# Fitting an antibody to a bacterial monooxygenase

A tryptophan on a β-strand is the most distinctive residue at this site, where helices and strands present a mix of greasy and polar side chains. The target is an antibiotic biosynthesis monooxygenase from Pseudomonadota, and the binder is an antibody Fv. All structures here are computed, so every effect on binding is a prediction rather than a measurement.

Target: MIIVAGYLTVDPGQLTTFERAIAEVVDTVRKEDGCLHYSVLAEDRERGRINVTEVWRDQAAVDTHLAQPWIKDLFARVLPLIKSTDAPIYEVVGVRERHG

Starting design: VH: QVQLLESGGKLVKPGGSLRLSCAASGFTFSNFLMIWIRQAPGKGLEWISYIRQYDGKKIYADSLMGRFTISRDNAKNSLYLQMNSLRTEDTAVYYCARALGFYYLGKVLLFRIDHWGQGTLVTVSS VL: DIVMTQSPLSLPVTPGEPASISCRSSQSVEYFEDYSQLEWYLQKPGQSPQLLIYLVKNRFSGVPDRFSGSGSGTDFTLKISRVEAEDAGVYYCMQFYNDLLTFGGGTKVEIK

Here is the predicted structure of the unmutated complex.
Amino acid sequence: MIIVAGYLTVDPGQLTTFERAIAEVVDTVRKEDGCLHYSVLAEDRERGRINVTEVWRDQAAVDTHLAQPWIKDLFARVLPLIKSTDAPIYEVVGVRERHG
Amino acid sequence: QVQLLESGGKLVKPGGSLRLSCAASGFTFSNFLMIWIRQAPGKGLEWISYIRQYDGKKIYADSLMGRFTISRDNAKNSLYLQMNSLRTEDTAVYYCARALGFYYLGKVLLFRIDHWGQGTLVTVSS
Amino acid sequence: DIVMTQSPLSLPVTPGEPASISCRSSQSVEYFEDYSQLEWYLQKPGQSPQLLIYLVKNRFSGVPDRFSGSGSGTDFTLKISRVEAEDAGVYYCMQFYNDLLTFGGGTKVEIK
């Protein structure tokens, strides 16, 4: 299981542009085989802070996602807007029930 | 305000060693790639090394061939360059810099050097 | 090894006139079509370098709109539509590709 969890920051004046780019793909991403969770949402609009949480079943699901024909266009639109990142990728060894 | 302050530059003899430091402030140090770049007197910019923020992977210019070691201490907001077996051609101003990085499929897709320190002068002379 | 070649080496410019600086790589630096990590920096006399343009064409915060970048593949250009006195200095391109980065040799812009 692969998790991306953390934050991105964009200039506040470009936050709406970032959100529009994500909105065009979010439903497609959530329907991909192996996408268990996908959320990219503004946390603090005045600071341009965006919460990122993605959960993927395995590396193969991530590779398939990143090979989609629209991914390079998405990145070309959003990477220029980013001012800072703190969203590492975690490799998870297991899942357990909450509270037993 | 972002600040990068290099220190440790001085005159050393060929074959000697020197450790440079860079103190960072005004930003979350652990979120950025950190870089050493040098400029010999009257010459252009030459990249030396960078170190990744999460896994600490170190990448070096081929010309340095193991003589220099980059390191970082995220708790102290500090970047270091250990230079060994110094030669006269290592005489340069050494800049600390930060870069915004983004990784995709094991590749760095964003590498933006957006702030540089003032530099520290290293002179290697008999 | 990617070599970045800048031309001209020196560019004397009359204030108010346009300027154009070329940066050419020895091989393609595209990750995918129209996506290259090609940056432009200005080093004013006695100062550290400062970022002007990132990802070929995007102006960094605070950079005037008289600066523009373009190009793809191996050929990249920085243009200044009307040069001002504070634009004097050495301009460097820089590429990042396959974990390695290379600066061009620099173009010295002088105000006549």
């Amino acid at each position: 299981m692969i998790i991306v969890a953390g934050y991105l920051t964009v200039d506040p004046g470009q936050l709406t542009t970032f959100e529009r780019a994500i909105a065009e793909v979010v439903d497609t991403v959530r329907k991909e085989d192996g996408c268990l969770h996908y959320s990219v949402l503004a946390e603090d609009r005045e600071r341009g802070r965006i919460n990122v949480t993605e959960v993927w079943r395995d590396q193969a699901a991530v590779d398939t996602h990143l090979a989609q024909p629209w991914i390079k266009d998405l990145f070309a639109r959003v990477l220029p807007l980013i001012k800072s990142t703190d969203a590492p990728i975690y490799e998870v060894v297991g899942v357990r029930e909450r509270h037993g | 305000q972002v600040q990068l302050l290099e220190s440790g530059g001085k005159l050393v003899k060929p074959g000697g060693s020197l450790r440079l430091s860079c103190a960072a402030s005004g930003f979350t140090f652990s979120n950025f790639l950190m870089i050493w770049i040098r400029q010999a007197p009257g010459k252009g910019l030459e990249w030396i090394s960078y170190i990744r923020q999460y896994d600490g992977k170190k990448i070096y210019a081929d010309s340095l061939m193991g003589r220099f070691t980059i390191s970082r201490d995220n708790a102290k907001n500090s970047l270091y360059l250990q230079m060994n077996s110094l030669r006269t051609e290592d005489t340069a101003v050494y800049y600390c810099a930060r870069a915004l990085g983004f990784y995709y499929l094991g590749k760095v897709l964003l590498f933006r050097i957006d702030h540089w320190g003032q530099g520290t002068l290293v002179t290697v002379s008999s | 090894d990617i070599v970045m070649t800048q031309s001209p080496l020196s560019l004397p410019v009359t204030p108010g006139e346009p300027a154009s600086i070329s940066c050419r790589s020895s091989q393609s630096v595209e990750y995918f079509e129209d996506y290259s990590q090609l940056e432009w920096y200005l080093q004013k006399p006695g100062q550290s370098p400062q970022l002007l343009i990132y990802l070929v064409k995007n102006r960094f915060s605070g950079v005037p709109d008289r600066f523009s970048g373009s190009g793809s593949g191996t050929d990249f250009t920085l243009k200044i539509s009307r040069v001002e006195a504070e634009d004097a200095g050495v301009y460097y391109c820089m590429q990042f590709y396959n974990d390695l980065l290379t600066f061009g040799g620099g173009t010295k812009v002088e105000i006549k």

Binder residues are marked VH or VL and numbered sequentially along each chain. Each mutant is built on the current lead, and its swaps carry forward only if it takes that role.

## VH R112K + VL F32Y

VH R112 hydrogen-bonds to the backbone of target I82, and VL F32 rests against target K72. What do two conservative swaps do?

They are predicted to diminish binding. VL Y32 bonds to the backbone of target L66 and contacts I71, K72 and F75, but VH K112 only grazes target I82. Losing arginine's hydrogen bond may outweigh those gains.

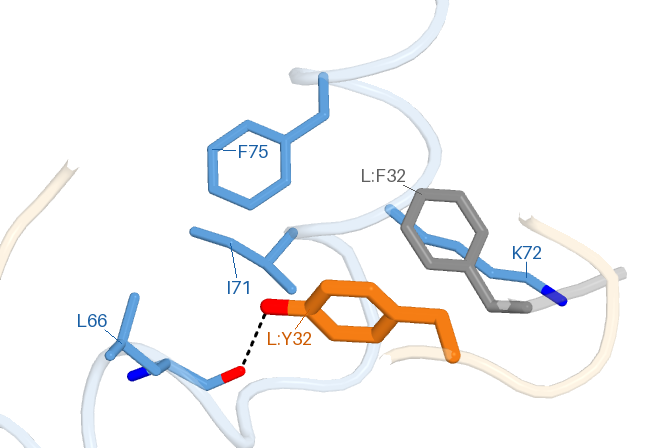
VL F32Y beside target L66, I71, K72 and F75, with the old side chain gray, the new one orange and target residues blue. These views use one predicted model apiece and draw its polar contacts as dashes; the text follows the consensus of the predictions, so the two can differ.

## VH F102V + VH Y104W + VL L55W

VH F102 touches target L79, VH Y104 meets target L66 and F75, and VL L55 lies against target L79 and P80. How does resizing all three play out?

The mutant scores far below the current lead. Each position keeps its partners, and VL W55 adds target F75 and A76, while VH Y54 loses a bond to target D86. These contacts hardly explain so large a drop.

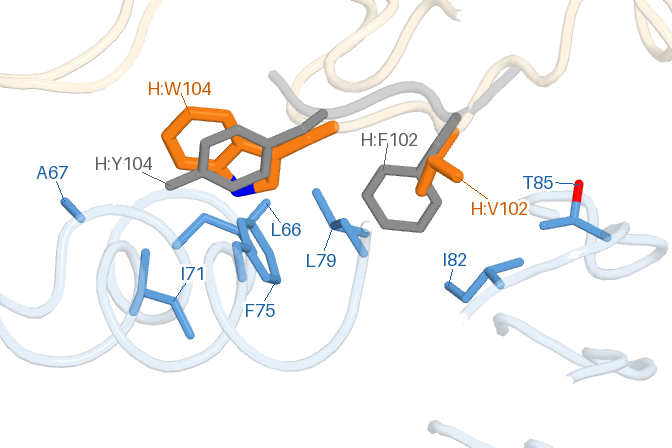
VH Y104W and F102V near target L66, F75 and L79.

## VH F32L + VH Y104V

VH F32 brushes target S84, while VH Y104 leans on target L66 and F75. What happens without these rings?

The pair is predicted to be harmless, though no improvement. VH L32 has no lasting contact, and VH V104 keeps both partners, suggesting that a smaller hydrophobic group suffices in this design.

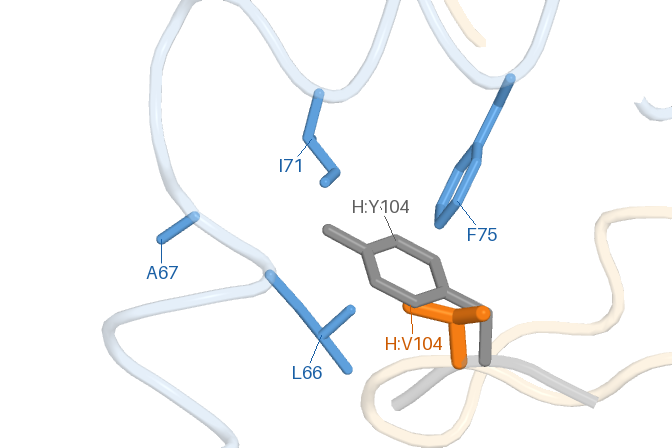
VH Y104V beside target L66 and F75.

## VH L100V + VH G101F + VL E33F

VH L100 contacts target I82, K83 and S84, the VH G101 backbone bonds to target T85, and VL E33 has no steady partner. What comes of trimming the leucine and adding two rings?

These swaps are predicted to boost binding, and the mutant becomes the current lead. VH V100 retains target K83, VH F101 keeps the backbone bond, and VL F33 reaches target L66, I71 and F75. Covering that greasy helical patch plausibly helps, although no swap is tested alone.

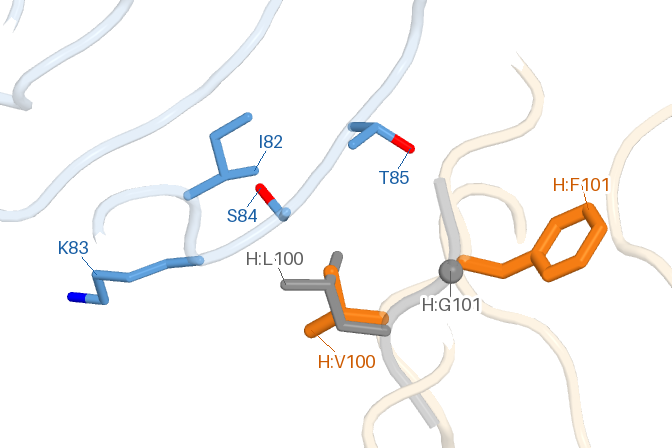
VH L100V and G101F along target I82, K83, S84 and T85.

## VH N31H + VH Y54G

VH N31 touches target D86. VH Y54 hydrogen-bonds along target T85, D86 and A87 and lies against P88. How do histidine and glycine compare?

The mutant is a better predicted binder and takes over as the current lead. VH H31 still meets target D86, VH G54 loses contact, and VH Q53 gains a bond to target T85. Perhaps removing the ring lets its neighbor settle against the strand.

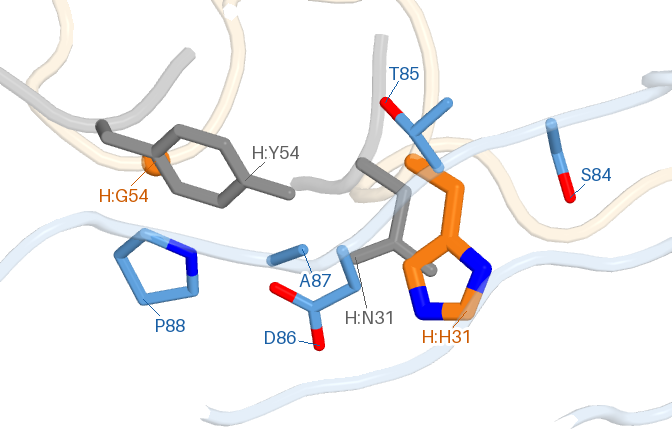
VH Y54G and N31H near target T85, D86, A87 and P88.

## VH L105W + VH L110R

VH L105 now nestles among target V4, W56, V62 and L66, while VH L110 meets target L79 and I82. What follows from adding bulk at one and charge at the other?

The pair is predicted to be very harmful. No reliable pose emerges, so new contacts cannot be read. Crowding and a charge against nonpolar surface are both possible causes.

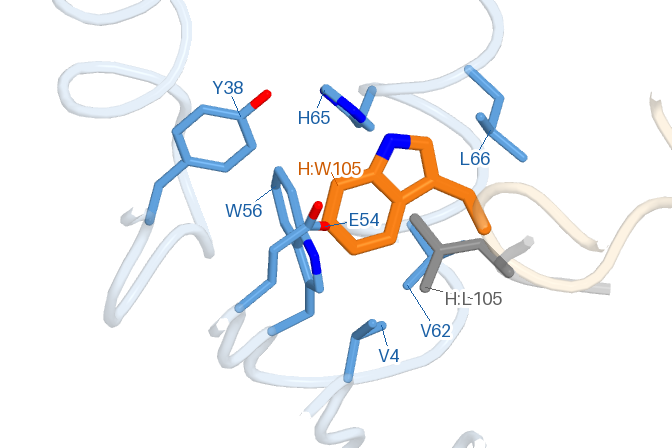
VH L105W, overlaid on the current lead's pose, among target V4, W56, V62 and L66.

## VH F32K + VH V100R

VH F32 rests on target S84, and VH V100 on target K83. How does this strand receive two positive charges?

They are predicted to destabilize the complex greatly. VH R100 bonds to the backbone of target I82, but VH K32 finds no partner, and VH Q53 and F101 lose their bonds to target T85. Repulsion from target K83 may contribute.

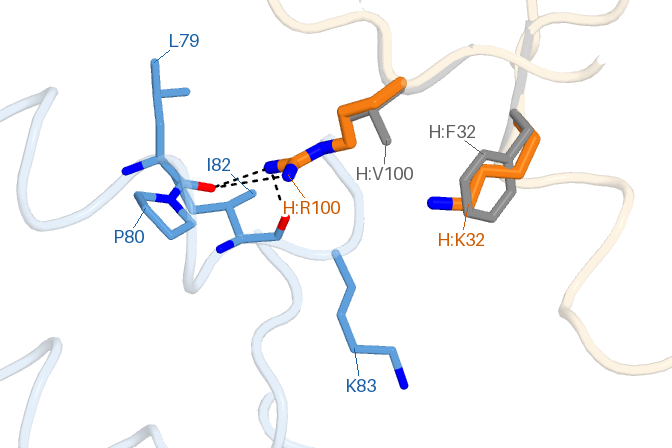
VH V100R and F32K near target I82 and K83, with the current lead overlaid on the mutant's pose.

## VH Y103L + VL Y35L

VH Y103 contacts target I89. VL Y35 bonds to the backbone of target K72 and A76 and touches F75. What if both become leucine?

Predicted binding is essentially unchanged, and the current lead stays. VH L103 skims target A87, and VL L35 shifts to target L79. The new hydrophobic contact may offset what is lost.

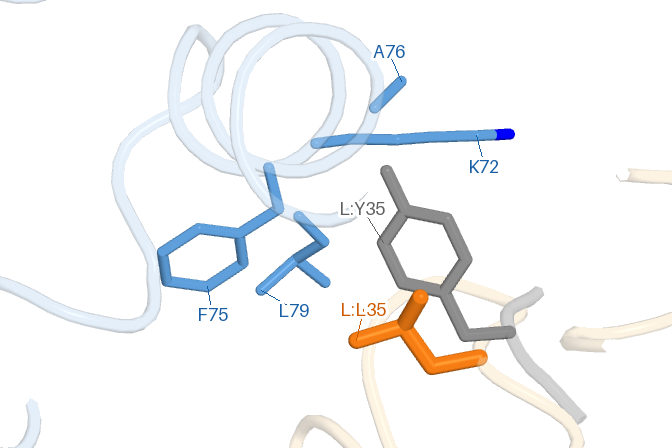
VL Y35L beside target K72, F75, A76 and L79.

## VH H31Y + VH L109Q + VL L55P

VH H31 meets target D86, VH L109 covers target F75 and L79, and VL L55 just reaches target L79. Where do tyrosine, glutamine and proline leave the design?

It is a much poorer predicted binder. VH Y31 adds target S84, VL P55 grazes target P80, and VH Q109 disengages. Polar glutamine probably suits the greasy helix badly, though proline could also distort its own loop.

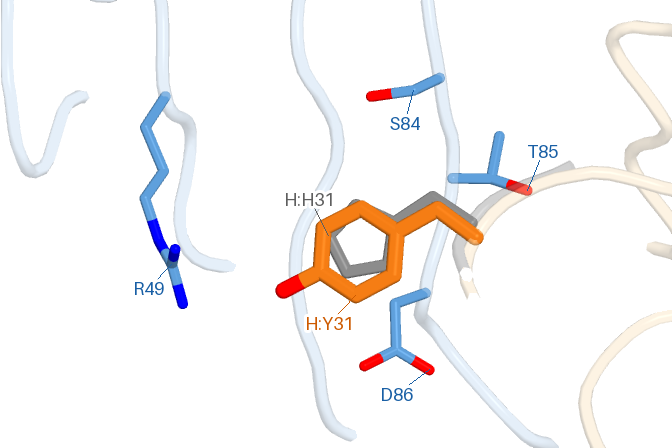
VH H31Y near target S84 and D86.

## VH K107I + VH V108P + VL Y35V

VH K107 touches target L66, VH V108 has no regular partner, and VL Y35 engages target K72, F75 and A76. What does this nonpolar trio of replacements do?

The mutant scores below the current lead. VH I107 keeps target L66, VH P108 stays out of contact, and VL V35 trades its hydrogen bonds for target L79. Proline might strain the VH loop, but the cause is unresolved.

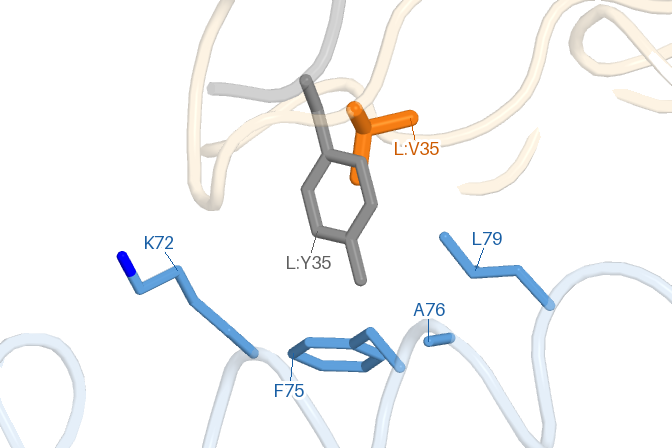
VL Y35V among target K72, F75, A76 and L79.

## VH L105V + VH L109I + VL Y54W

VH L105 occupies the pocket at target W56, VH L109 contacts target F75 and L79, and framework residue VL Y54 brushes target P80. Does reshaping these side chains matter?

The swaps are predicted to diminish binding sharply. VH I109 keeps its partners and VL W54 covers target L79 and P80, but VH V105 loses target V4 and W56 while gaining I89. Valine seems too short for the pocket.

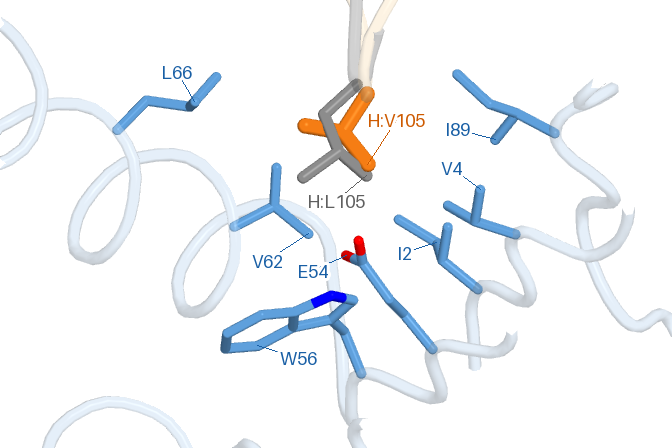
VH L105V near target V4, W56, V62 and I89.

## VH L105K + VL L55W

VH L105 contacts target V4, W56, V62 and L66, with acidic E54 nearby, and VL L55 skims target L79. How do lysine and tryptophan fare?

They are predicted to destabilize the complex severely. VH K105 forms a salt bridge with target E54 but loses V4, while VL W55 lies on target L79 and P80. The bridge may not repay the cost of stripping water from lysine.

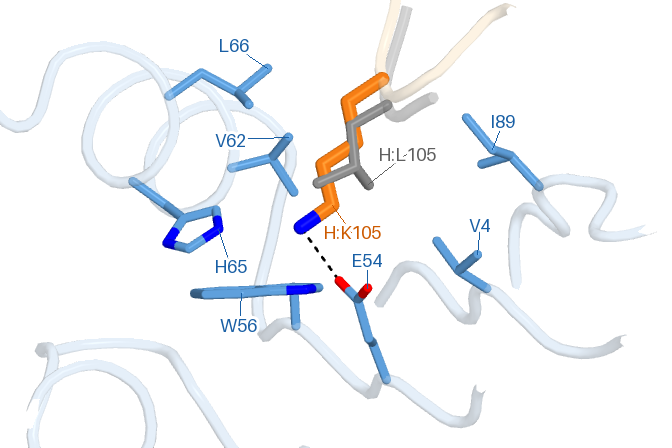
VH L105K beside target V4, E54 and W56.

## VH L105F + VL Y35W

VH L105 sits against target V4 and W56, and VL Y35 bonds to the backbone of target K72 and A76. What do larger, aromatic replacements bring?

The result is a poorer predicted binder. VH F105 adds target I2 and I89 but loses L66, and VL W35 spreads along the target helix without those hydrogen bonds. Other contacts lapse, suggesting that the bulk displaces neighbors.

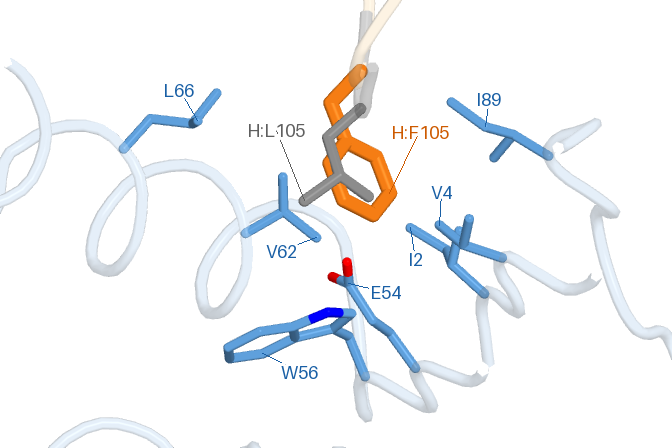
VH L105F among target I2, V4, W56 and I89.

## VH Y103N + VL Y35V

VH Y103 leans on target I89, and VL Y35 holds target K72, F75 and A76. What if both shrink, one to a polar residue?

This pair is predicted to stabilize the complex and passes into the current lead. VH N103 scarcely reaches target I89, and VL V35 meets target L79. New hydrogen bonds join VH H31 to target D86 and VH R112 to the target L79 backbone. Since VL Y35V also appears in a lower-scoring mutant, the accompanying swaps seem to matter.

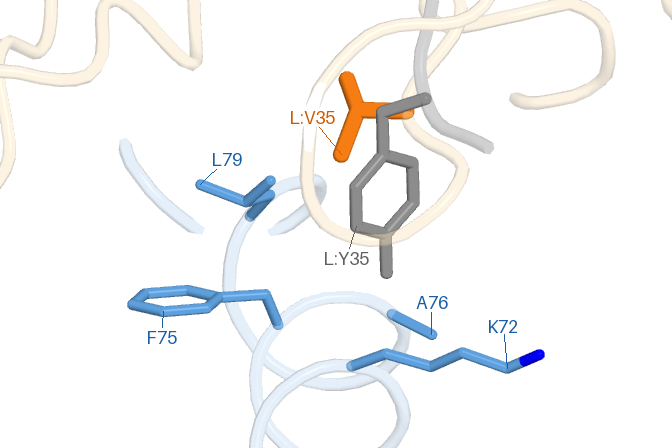
VL Y35V next to target K72, F75, A76 and L79.

## VH Y104F + VH G106Y

VH Y104 now hydrogen-bonds to target E54 and H65, while VH G106 grazes target I89. What is the effect of removing a hydroxyl and adding a ring nearby?

The mutant scores far below the current lead. VH F104 loses both bonds, VH Y106 reaches target I2, I89 and E91, and VH L105 slips off target V4 and W56. Because valine at VH 104 is tolerated in an earlier design, the dislodged leucine may matter more than the hydroxyl.

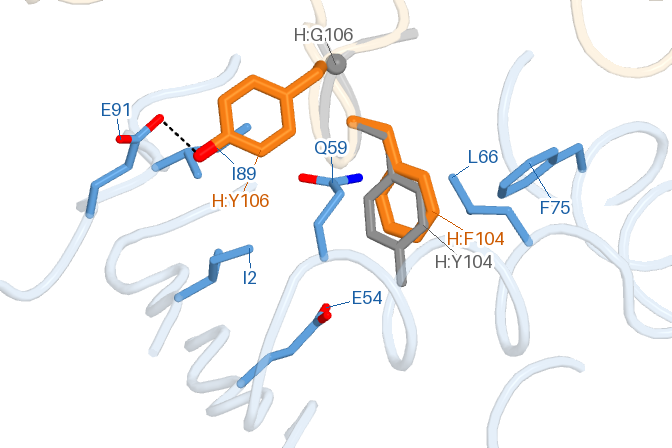
VH Y104F and G106Y near target E54, F75, I89 and E91.

## VH L105I + VH L110I + VL N58Y

VH L105 fills its pocket at target W56, VH L110 touches target L79 and I82, and VL N58 meets target P80. How do two isomers and a tyrosine perform?

They are predicted to be very harmful. VH I110 and VL Y58 keep their partners, but VH I105 retains only target V62. Branching closer to the backbone probably keeps isoleucine from seating fully.

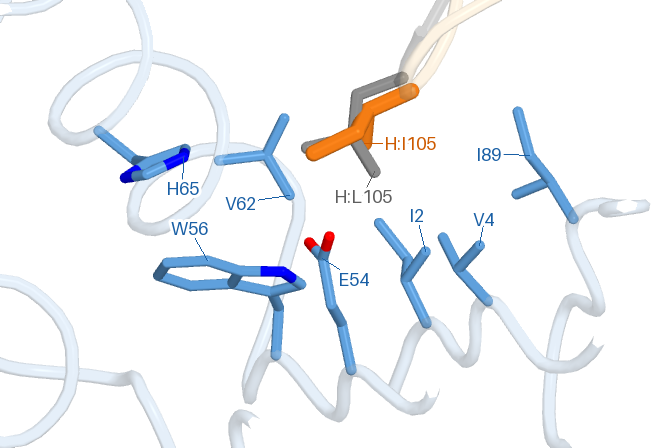
VH L105I beside target V4, W56 and V62.

## VH V100Q + VH R112I

VH V100 contacts target I82 and K83, and VH R112 bonds to the backbone of target L79 and I82. What if the first turns polar and the second nonpolar?

The change is predicted to diminish binding greatly. VH Q100 keeps only target K83, and VH I112 loses contact. Isoleucine's side chain cannot donate hydrogen bonds, a likely part of the cost.

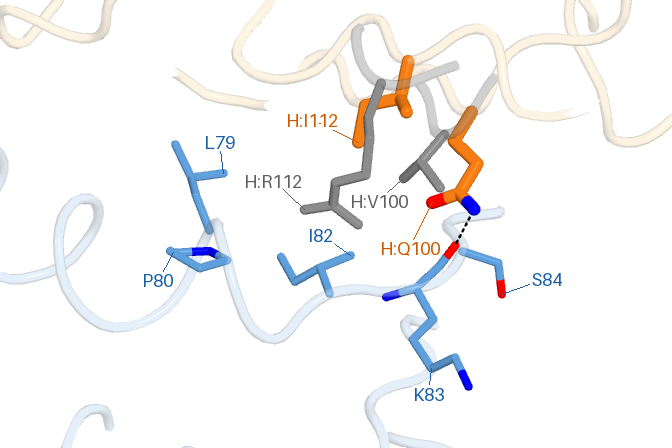
VH V100Q and R112I near target L79, I82 and K83.

## VH F32Y + VH N103G + VH L110I

VH F32 touches target S84, VH N103 brushes target I89, and VH L110 meets target L79 and I82. What do an added hydroxyl, a glycine and a shifted branch amount to?

They make a far poorer predicted binder. VH Y32 and I110 keep their partners, VH G103 has none, and VH Q53 loses its bond to target T85. Glycine may loosen the loop, but the contacts leave much unexplained.

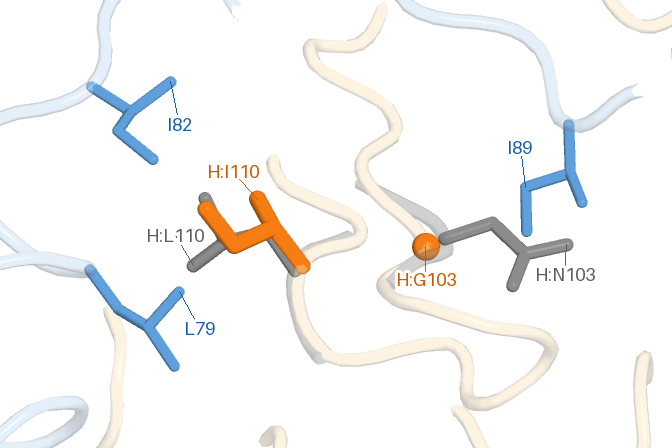
VH L110I and N103G near target L79, I82 and I89.

## The resulting design

The best design overall carries VH N31H + Y54G + L100V + G101F + Y103N and VL E33F + Y35V. It is a far better predicted binder than the start.

Final design: VH: QVQLLESGGKLVKPGGSLRLSCAASGFTFSHFLMIWIRQAPGKGLEWISYIRQGDGKKIYADSLMGRFTISRDNAKNSLYLQMNSLRTEDTAVYYCARAVFFNYLGKVLLFRIDHWGQGTLVTVSS VL: DIVMTQSPLSLPVTPGEPASISCRSSQSVEYFFDVSQLEWYLQKPGQSPQLLIYLVKNRFSGVPDRFSGSGSGTDFTLKISRVEAEDAGVYYCMQFYNDLLTFGGGTKVEIK

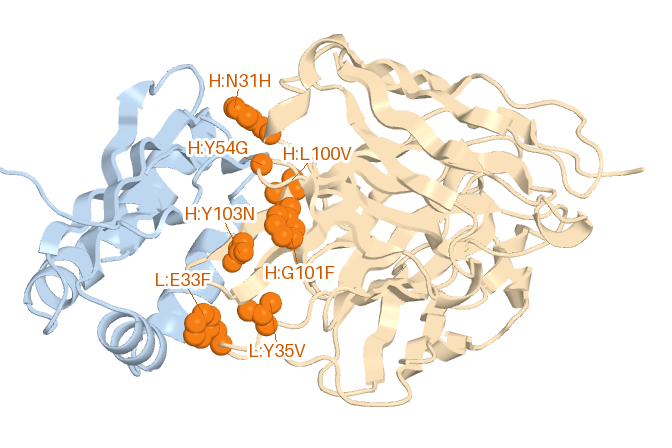
The whole final complex, with the target pale blue, the binder pale orange and side chains that differ from the start as orange spheres.

## What this target wants

The predictions favor a largely hydrophobic CDR-H3 loop edged with hydrogen bonds, though swaps always come in groups, so each preference is an inference. Leucine at VH 105 suits the pocket of target V4, W56, V62 and L66, and every mutant replacing it scores lower. VH F102, L109 and L110 cover the patch around target L79, while VL F33 lays a ring against target L66, I71 and F75.

Among polar contacts, the models favor arginine at VH 112 for the backbone of target L79 and I82, VH Q53 and the VH F101 backbone for target T85, and VH H31 for target D86. VH Y104 bonds to target E54 and H65, and VL D34 pairs with target K72. Small residues can serve at VH 54, VH 103 and VL 35.

The predictions disfavor charged or polar side chains on the greasy patches, added positive charge near target K83, and extra bulk or altered branching that unseats VH 105 from its pocket.